Interviewer: The target is a bacterial 4,5-dioxygenase: MAINGFHAHVYFDEHTFSQAAALCQAAHQRFSIPMGHMHRKPVGPHPCWSCQLTLPRRLVGEVIPWLMASRNGLTVFVHGLSGDDLRDHTELVMWLGDSLPLDLSTFGLSP

The starting design is an antibody Fv: VH: EVTLKESGPALVKPTQTLTLTCTFSGFSLSDTNMGVGWIRQPPGKALEWLANIYFLDFKSYNPSLKNRLTISKDTSKNQVVLTMTNMDPVDTATYYCARVDEKGISVWGQGTMVTVSS VL: DIQMTQSPSSLSASVGDRVTITCLASEDIMNYLAWYQQKPGKAPKLLIYAASKLQSGVPSRFSGSGSGTDYTLTISSLQPEDFATYYCQQYFPSSPTFGGGTKVEIK

In silico complex, binder last:
């Protein structure tokens, strides 16, 4: 099954907000990719504050290395877009930095 | 309530520079996802995107027109300015400013008609 | 630069008809597609964003569908106030482009 797109979630907190905003804006400007809202609370499966970048397949090979070089300690959670949210967040994942536990209950899992 | 209003000359002579000002209210360009864009529409023809400007002065321009366009902002006045050099009669159009955000173009100004003729 | 091919360029329909309008993108735009309605002498108005999400205040007879490069606007039962020109737009951030428009006229 081909994966034609990805999300990259830049994680941050109140102390790293400015650093994360700058990273996301730079990615948005450099690669012409969509940047989401800077969430100042956990949303969906994400365990902390986050901002979403949307990566088309044609650009993922350029964006990911740039994020590796530019994140400067920020955790970035990358996942594929298959149409199956649970699979996307469990199997089709890549972590830049230390992984964090996701809240998978948003996908209907029982504790 | 979000509003945007275009101001500038209704008539411009060929070769002159057009300067248009967008004055907006109800939002700020200090929000990370908010931008102001310019779109034009020649009489009876399709919409054509011209330029956007965003939060950190990030700018983008229609590639076919970028040598003629400059976009700038004054966040203290809630204004965005577009200049377009070397105007020609084919540039006769209604010019719109608009709020650009995660929905594309969420709010449009009323537009201002600019005629380019001798 | 992502080209948008919108079809048809015009159509005639009666009140109550189901109308479909299509847009093809030259490359995958990942549902970053909006639909606008424009009445004569007026600014365009946002109808649909993110390919399928209805803007606040827009009647539910309007719907959007599609993914990848192929997108469709549907009006399930055309009303007198729906006679207008419709535009699609891809809004990938750096270089958004519009379709050529579809004029919907009374038959």
């Amino acid at each position: 099954m081909a994966i034609n797109g990805f999300h990259a979630h830049v994680y941050f907190d109140e102390h790293t907000f400015s650093q994360a905003a700058a990273l996301c804006q730079a990615a948005h400007q450099r690669f012409s990719i969509p940047m989401g809202h800077m969430h100042r609370k956990p949303v969906g499966p994400h365990p902390c504050w986050s901002c979403q970048l949307t990566l088309p397949r044609r650009l993922v090979g350029e964006v990911i290395p740039w994020l590796m070089a530019s994140r400067n300690g920020l955790t970035v959670f990358v996942h594929g877009l298959s149409g199956d949210d649970l699979r996307d967040h469990t199997e089709l994942v890549m972590w830049l930095g230390d992984s964090l536990p996701l809240d998978l209950s948003t996908f209907g899992l029982s504790p | 309530e979000v509003t945007l209003k275009e101001s500038g000359p209704a008539l411009v002579k060929p070769t002159q520079t057009l300067t248009l000002t967008c004055t907006f209210s109800g939002f700020s360009l200090s929000d990370t996802n908010m931008g102001v864009g310019w779109i034009r529409q020649p009489p009876g023809k399709a919409l054509e995107w011209l330029a956007n400007i965003y939060f950190l002065d990030f700018k983008s321009y229609n590639p076919s027109l970028k040598n003629r366009l400059t976009i700038s902002k004054d966040t203290s006045k809630n204004q965005v300015v577009l200049t377009m050099t070397n105007m020609d009669p084919v540039d006769t159009a209604t010019y719109y400013c608009a709020r650009v955000d995660e929905k594309g173009i969420s709010v449009w100004g009323q537009g201002t008609m600019v005629t380019v003729s001798s | 630069d992502i080209q948008m091919t919108q079809s048809p360029s015009s159509l005639s329909a009666s009140v109550g008809d189901r109308v479909t309008i299509t847009c093809l993108a030259s490359e995958d735009i990942m549902n970053y597609l909006a639909w606008y309605q424009q009445k004569p002498g007026k600014a365009p108005k946002l109808l649909i964003y993110a390919a399928s999400k209805l803007q606040s205040g827009v009647p539910s007879r309007f719907s959007g569908s599609g993914s990848g490069t192929d997108y469709t606007l549907t009006i399930s039962s055309l009303q007198p106030e729906d006679f207008a020109t419709y535009y699609c737009q891809q809004y990938f951030p750096s270089s958004p482009t519009f379709g050529g428009g579809t004029k919907v006229e009374i038959k």

Designer: Every structure and outcome here is predicted, not measured.

Interviewer: With each chain numbered sequentially, what does the light-chain change LC D28E do?

Designer: It comes out level with the start, which remains the current lead. LC Asp28, in CDR-L1, hydrogen-bonds through its backbone to the target's Arg58, whereas the longer glutamate only grazes that residue. The bond seems to contribute little.

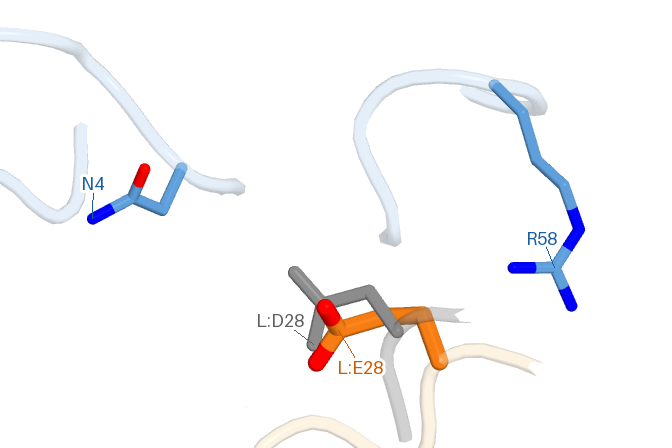
LC D28E beside target Asn4 and Arg58, with the old side chain gray, the new one orange and target residues blue. In every panel, a dashed line is a polar contact in that particular model; the text goes by what most predictions agree on, which may be fewer bonds.

Interviewer: What about LC Y32F, in the same loop?

Designer: It is predicted to bind more weakly, so tyrosine stays. LC Tyr32 rests against the target's Pro34 and Thr54 and hydrogen-bonds to Thr54. Phenylalanine keeps the ring without the hydroxyl, and the variant cannot be placed reliably on the target. The hydroxyl probably helps anchor the ring.

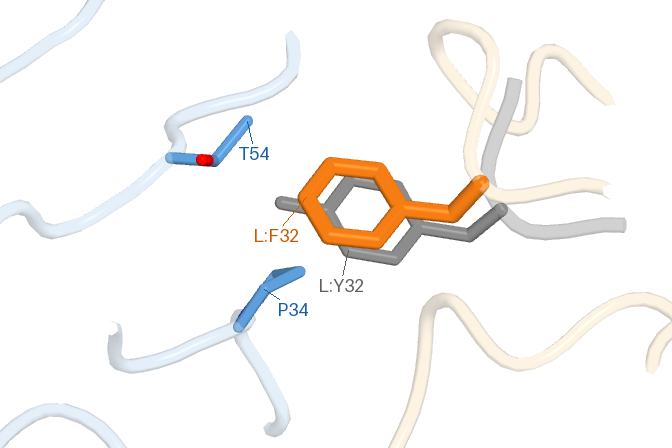
LC Y32F with target Pro34 and Thr54.

Interviewer: On the heavy chain, how does HC T32R fare?

Designer: It comes out far behind in the prediction and is dropped. HC Thr32, in CDR-H1, lies against the target's Met38. With arginine there is no dependable model of the complex, but I suspect a long, charged side chain fits poorly against that nonpolar neighbor.

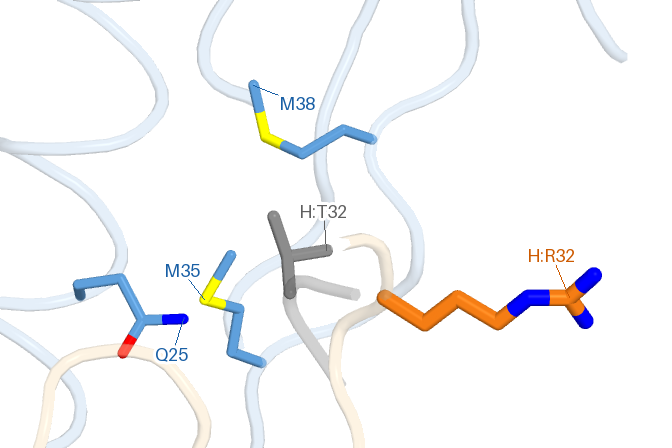
HC T32R laid onto the earlier design's pose, with target Gln25, Met35 and Met38.

Interviewer: And the combination HC L56G/LC Y32F?

Designer: The calculation strongly disfavors it, and neither change is kept. HC Leu56, in CDR-H2, contacts the target's Gln25. This variant removes that side chain along with the LC Tyr32 hydroxyl, and its placement is uncertain. The loss exceeds that of LC Y32F alone, suggesting that glycine adds a cost, though it is never assessed separately.

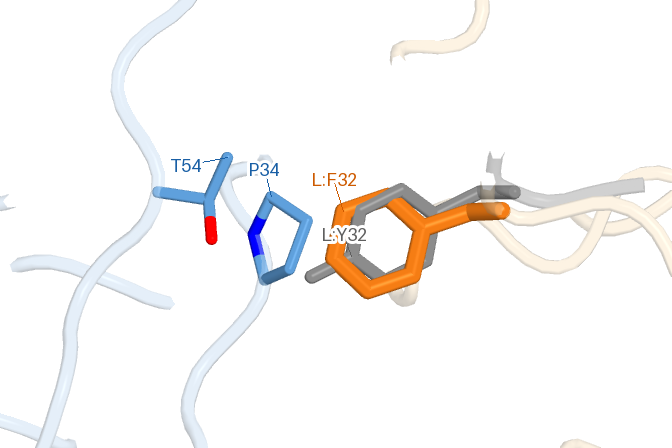
The LC Y32F change of the pair, with target Pro34 and Thr54.

Interviewer: What happens with LC P93R, in CDR-L3?

Designer: It is predicted to bind more tightly and becomes the current lead. LC Pro93 simply leans on the target's Ser32. Arginine keeps that contact and hydrogen-bonds to the backbone of target Phe31 and Ser32. The backbone of LC Ser94 also gains a bond to target Ser32, and HC Asn33 meets target His37. These additions apparently outweigh bringing a positive charge near the target's Arg58.

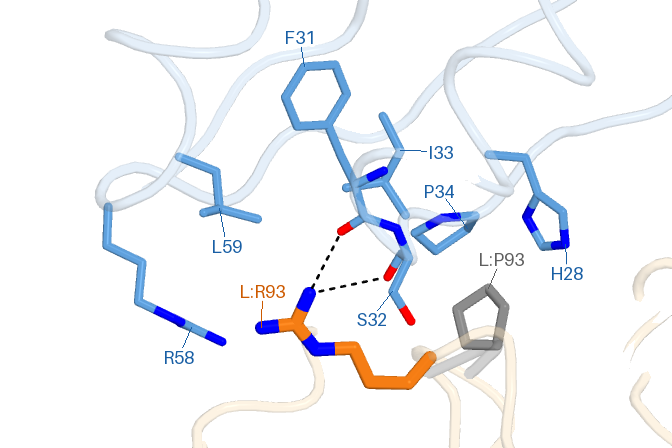
LC P93R with target residues including Phe31, Ser32 and Arg58.

Interviewer: Building on that, what does HC N33D do?

Designer: The prediction is essentially unchanged, so asparagine stays. HC Asn33, in CDR-H1, hydrogen-bonds to the backbone of target Gly36 and touches target His37. The similarly sized aspartate still touches that histidine and bonds to it instead, which looks like an even trade.

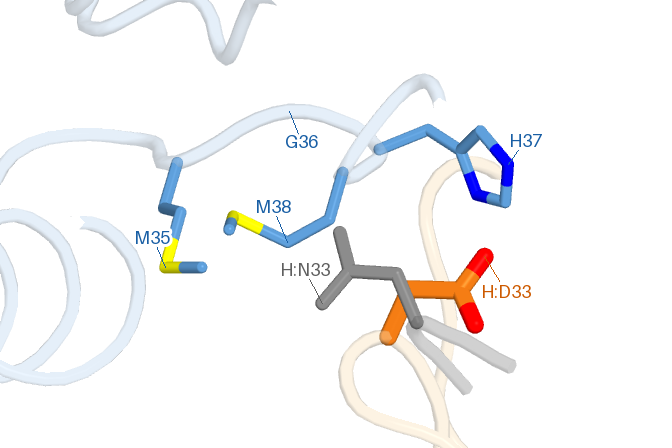
HC N33D with target Met35, Gly36, His37 and Met38.

Interviewer: How does LC R93Y compare?

Designer: It is inferior by the score, and arginine is retained. Tyrosine stays against the target's Ser32 and replaces the charge repulsion with a hydrogen bond to target Arg58. However, the bonds to the backbone of target Phe31 and Ser32 disappear, as does the backbone bond from LC Ser94. In this design, holding that stretch of the target seems worth more than relieving the repulsion.

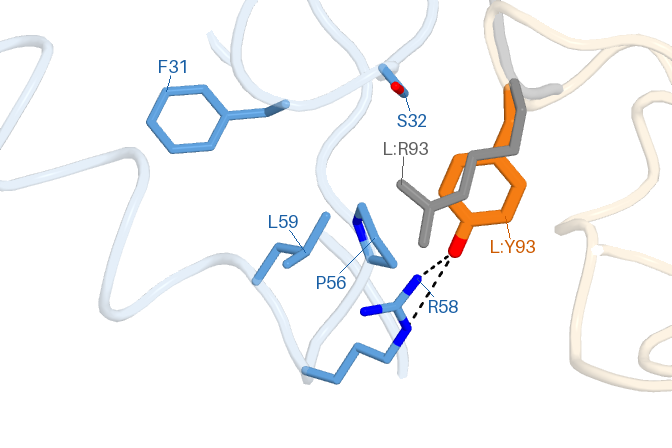
LC R93Y with target residues including Phe31, Ser32 and Arg58.

Interviewer: What about HC N33G?

Designer: It roughly ties with the current lead and is not adopted. Glycine gives up the asparagine's bond to target Gly36 and only brushes target His37. Together with the aspartate result, that suggests this side chain carries little of the interface, despite its contacts.

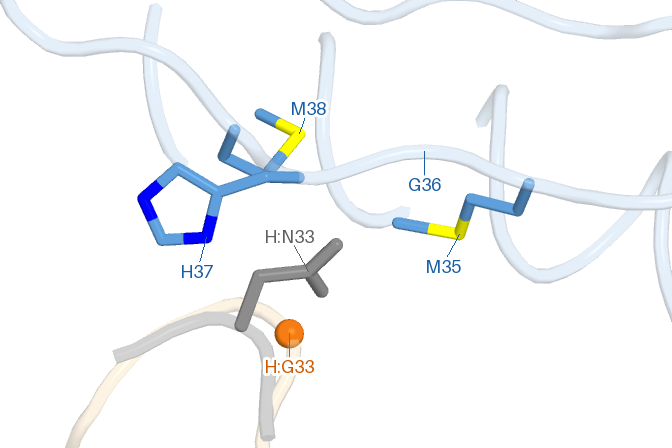
HC N33G with target Met35, Gly36, His37 and Met38.

Interviewer: And LC S94T, in CDR-L3?

Designer: The calculation favors it, making it the current lead. Threonine preserves the serine's backbone and side-chain hydrogen bonds to the target's Ser32, while also nestling against that residue and target His28. Its extra methyl group plausibly fills space without sacrificing the hydroxyl.

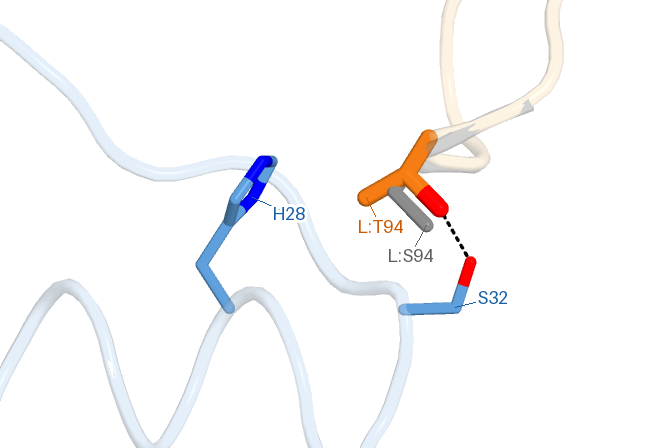
LC S94T with target His28 and Ser32.

Interviewer: What does HC F58Y do in CDR-H2?

Designer: It comes out neither ahead nor behind, so phenylalanine remains. HC Phe58 lies along a target helix, touching Gln25, His28 and Gln29. Tyrosine keeps the contacts with target His28 and Gln29, and its hydroxyl finds no bonding partner on the target.

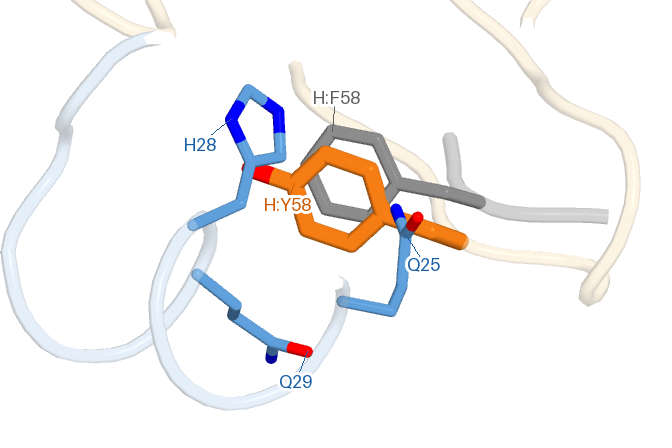
HC F58Y with target Gln25, His28 and Gln29.

Interviewer: How does LC M30V fare?

Designer: It is predicted to destabilize the complex greatly, and methionine stays. LC Met30, in CDR-L1, stretches across Thr54, Leu55 and Pro56 on a target strand. The valine variant yields no trustworthy arrangement. A short, branched side chain probably cannot cover the surface that the long, flexible methionine reaches, although both are hydrophobic.

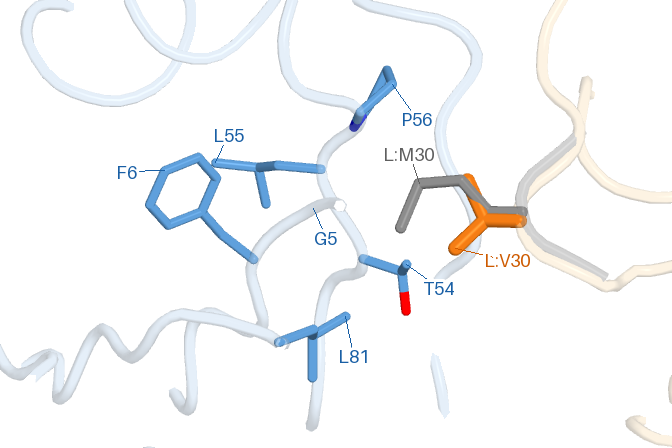
LC M30V with target residues including Thr54, Leu55 and Pro56.

Interviewer: What about LC F92H/T94Q?

Designer: That pair falls far behind in the prediction and is set aside. LC Phe92 sits against the target's Pro34 and Pro56, while LC Thr94 fits against target His28 and Ser32. Histidine makes the ring smaller and more polar, and glutamine replaces a compact side chain with a long amide. Either could be responsible, since the changes come together and no reliable structure emerges.

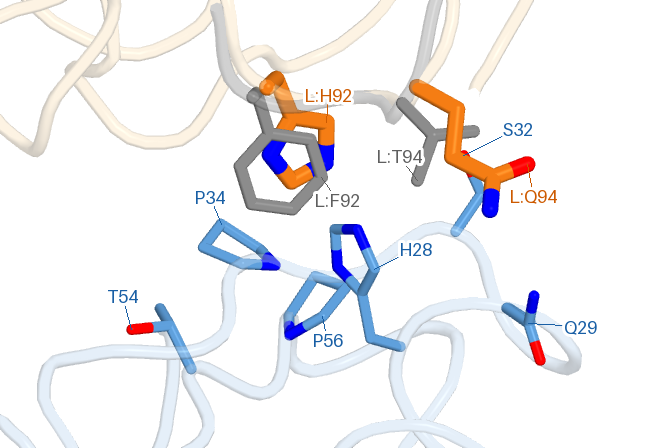
LC F92H/T94Q laid onto the earlier design's pose, with target residues including His28, Ser32, Pro34 and Pro56.

Interviewer: And HC L56I?

Designer: Binding is predicted to be weaker, so leucine is kept. HC Leu56 touches Ala21 and Gln25 on the target helix, while isoleucine reaches only Gln25. Branching closer to the backbone may suit this surface less well. HC Asn33 gains a hydrogen bond to the backbone of target Met38, but that evidently does not compensate.

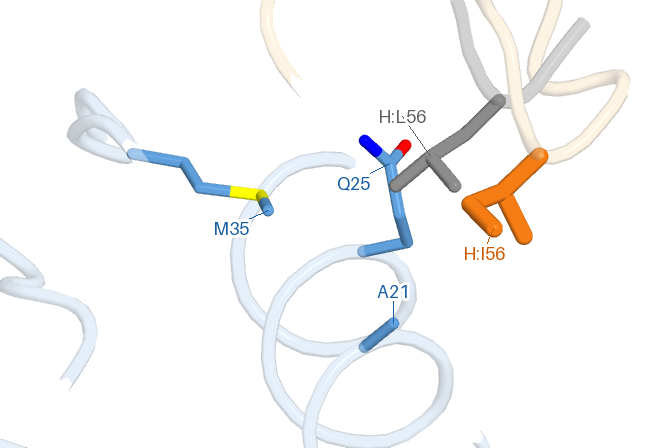
HC L56I with target Ala21, Gln25 and Met35.

Interviewer: What happens with HC T32P?

Designer: It comes out ahead in the prediction and becomes the current lead. HC Thr32 at this stage touches target Met38 and bonds through its backbone to target His37. Proline loses that bond but settles against the target's Phe17, Ala21 and Met38. A compact, nonpolar ring seems to suit this hydrophobic patch, which also fits the arginine result.

The surroundings shift too. HC Asn33 now touches target Met38 and bonds to its backbone, and HC Phe55 meets target Gln25. Meanwhile, HC Leu56 leaves target Ala21 and LC Arg93 loses its bond to target Phe31, so the gain may involve more than the local fit.

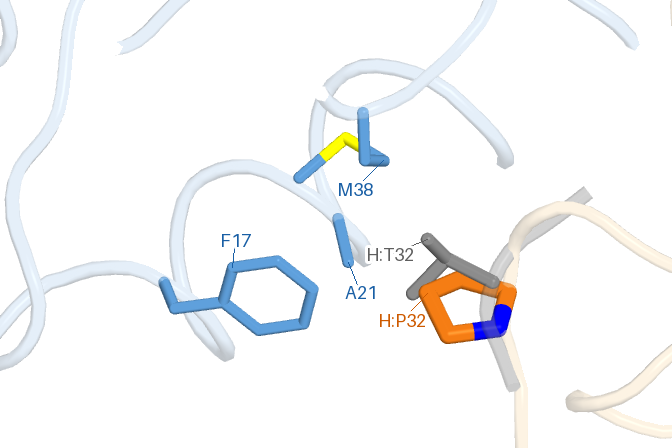
HC T32P with the old binder laid onto the new pose, beside target Phe17, Ala21 and Met38.

Interviewer: How does HC M34Y/LC P96Y compare?

Designer: It is superior by the score, and both changes enter the current lead. Neither position, in CDR-H1 and CDR-L3 respectively, touches the target consistently before or after, and LC Arg93 stops resting on target Ser32. The contacts do not explain the gain. The tyrosines might support the loops from within, but neither can be credited individually.

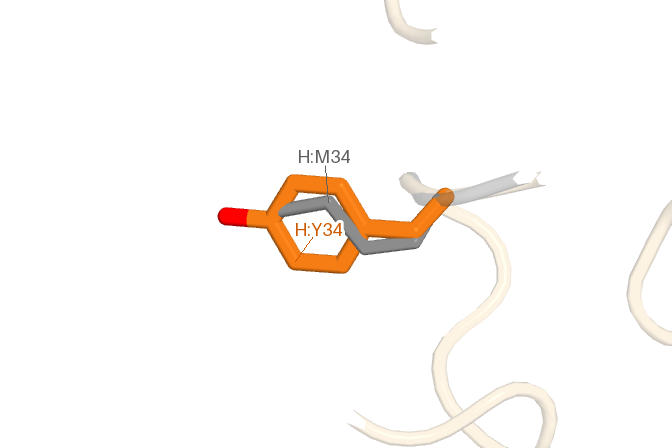
The HC M34Y change of the pair, with no target residue close enough to be drawn.

Interviewer: What does HC F58H do?

Designer: The calculation shows no clear preference, so phenylalanine stays. HC Phe58 now contacts the target's Gln25, Ala26 and Gln29. Histidine loses the alanine contact but hydrogen-bonds to the backbone of target Gln25, and LC Arg93 regains its contact with target Ser32. As with tyrosine, this partly polar surface appears to accept a different ring.

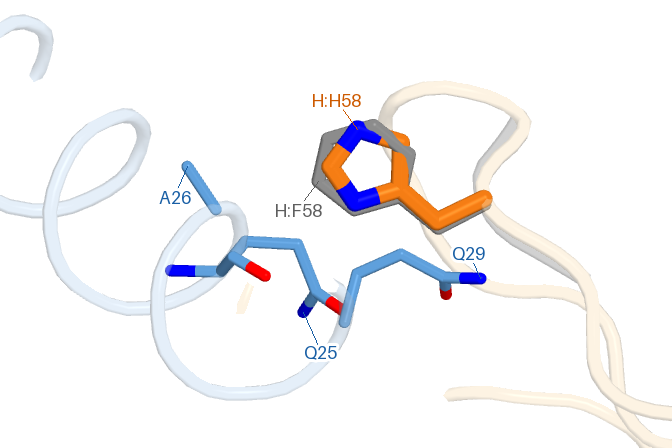
HC F58H with target Gln25, Ala26 and Gln29.

Interviewer: Which design is best overall?

Designer: The one carrying HC T32P/M34Y and LC P93R/S94T/P96Y. It comes out far ahead of the start in the prediction, with a confidently modelled interface.

Its sequence is: VH: EVTLKESGPALVKPTQTLTLTCTFSGFSLSDPNYGVGWIRQPPGKALEWLANIYFLDFKSYNPSLKNRLTISKDTSKNQVVLTMTNMDPVDTATYYCARVDEKGISVWGQGTMVTVSS VL: DIQMTQSPSSLSASVGDRVTITCLASEDIMNYLAWYQQKPGKAPKLLIYAASKLQSGVPSRFSGSGSGTDYTLTISSLQPEDFATYYCQQYFRTSYTFGGGTKVEIK

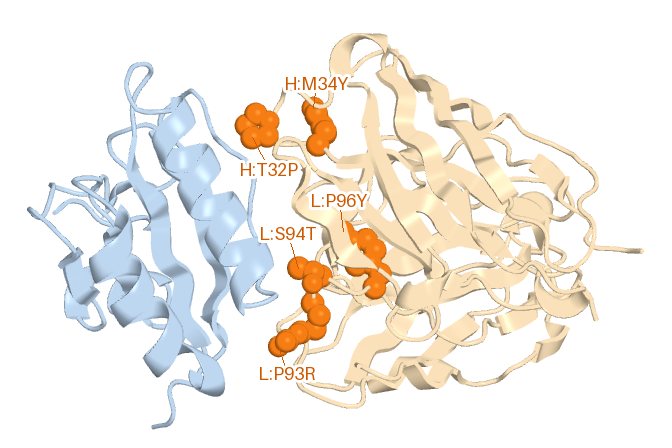
The whole final complex, with the target pale blue, the binder pale orange and side chains that differ from the start as orange spheres.

Interviewer: What does this target want from a binder?

Designer: On the light chain, the predictions favor long or aromatic side chains over the target's Pro34, Thr54 and Pro56. LC Met30 supplies reach, LC Tyr32 a ring with a hydroxyl, and LC Phe92 a nonpolar ring, though its role is not isolated. Beside target His28 and Ser32, they favor LC Thr94, which combines hydrogen bonding with a close fit. LC Arg93 is preferred to proline or tyrosine, although its hydrogen bonds do not persist in the final model.

On the heavy chain, they favor compact HC Pro32 against target Phe17, Ala21 and Met38, with HC Leu56 along the target helix and any of the rings tried at HC position 58. HC Tyr34 and LC Tyr96 are favored as a pair without steady target contact. HC position 33 and LC position 28 tolerate the alternatives tried.

The predictions argue against arginine at HC position 32, valine at LC position 30, isoleucine at HC position 56, removing the LC Tyr32 hydroxyl, and the pairs HC L56G/LC Y32F and LC F92H/T94Q. At these sites, even a chemically similar replacement can be costly when it alters reach, branching or a hydrogen bond.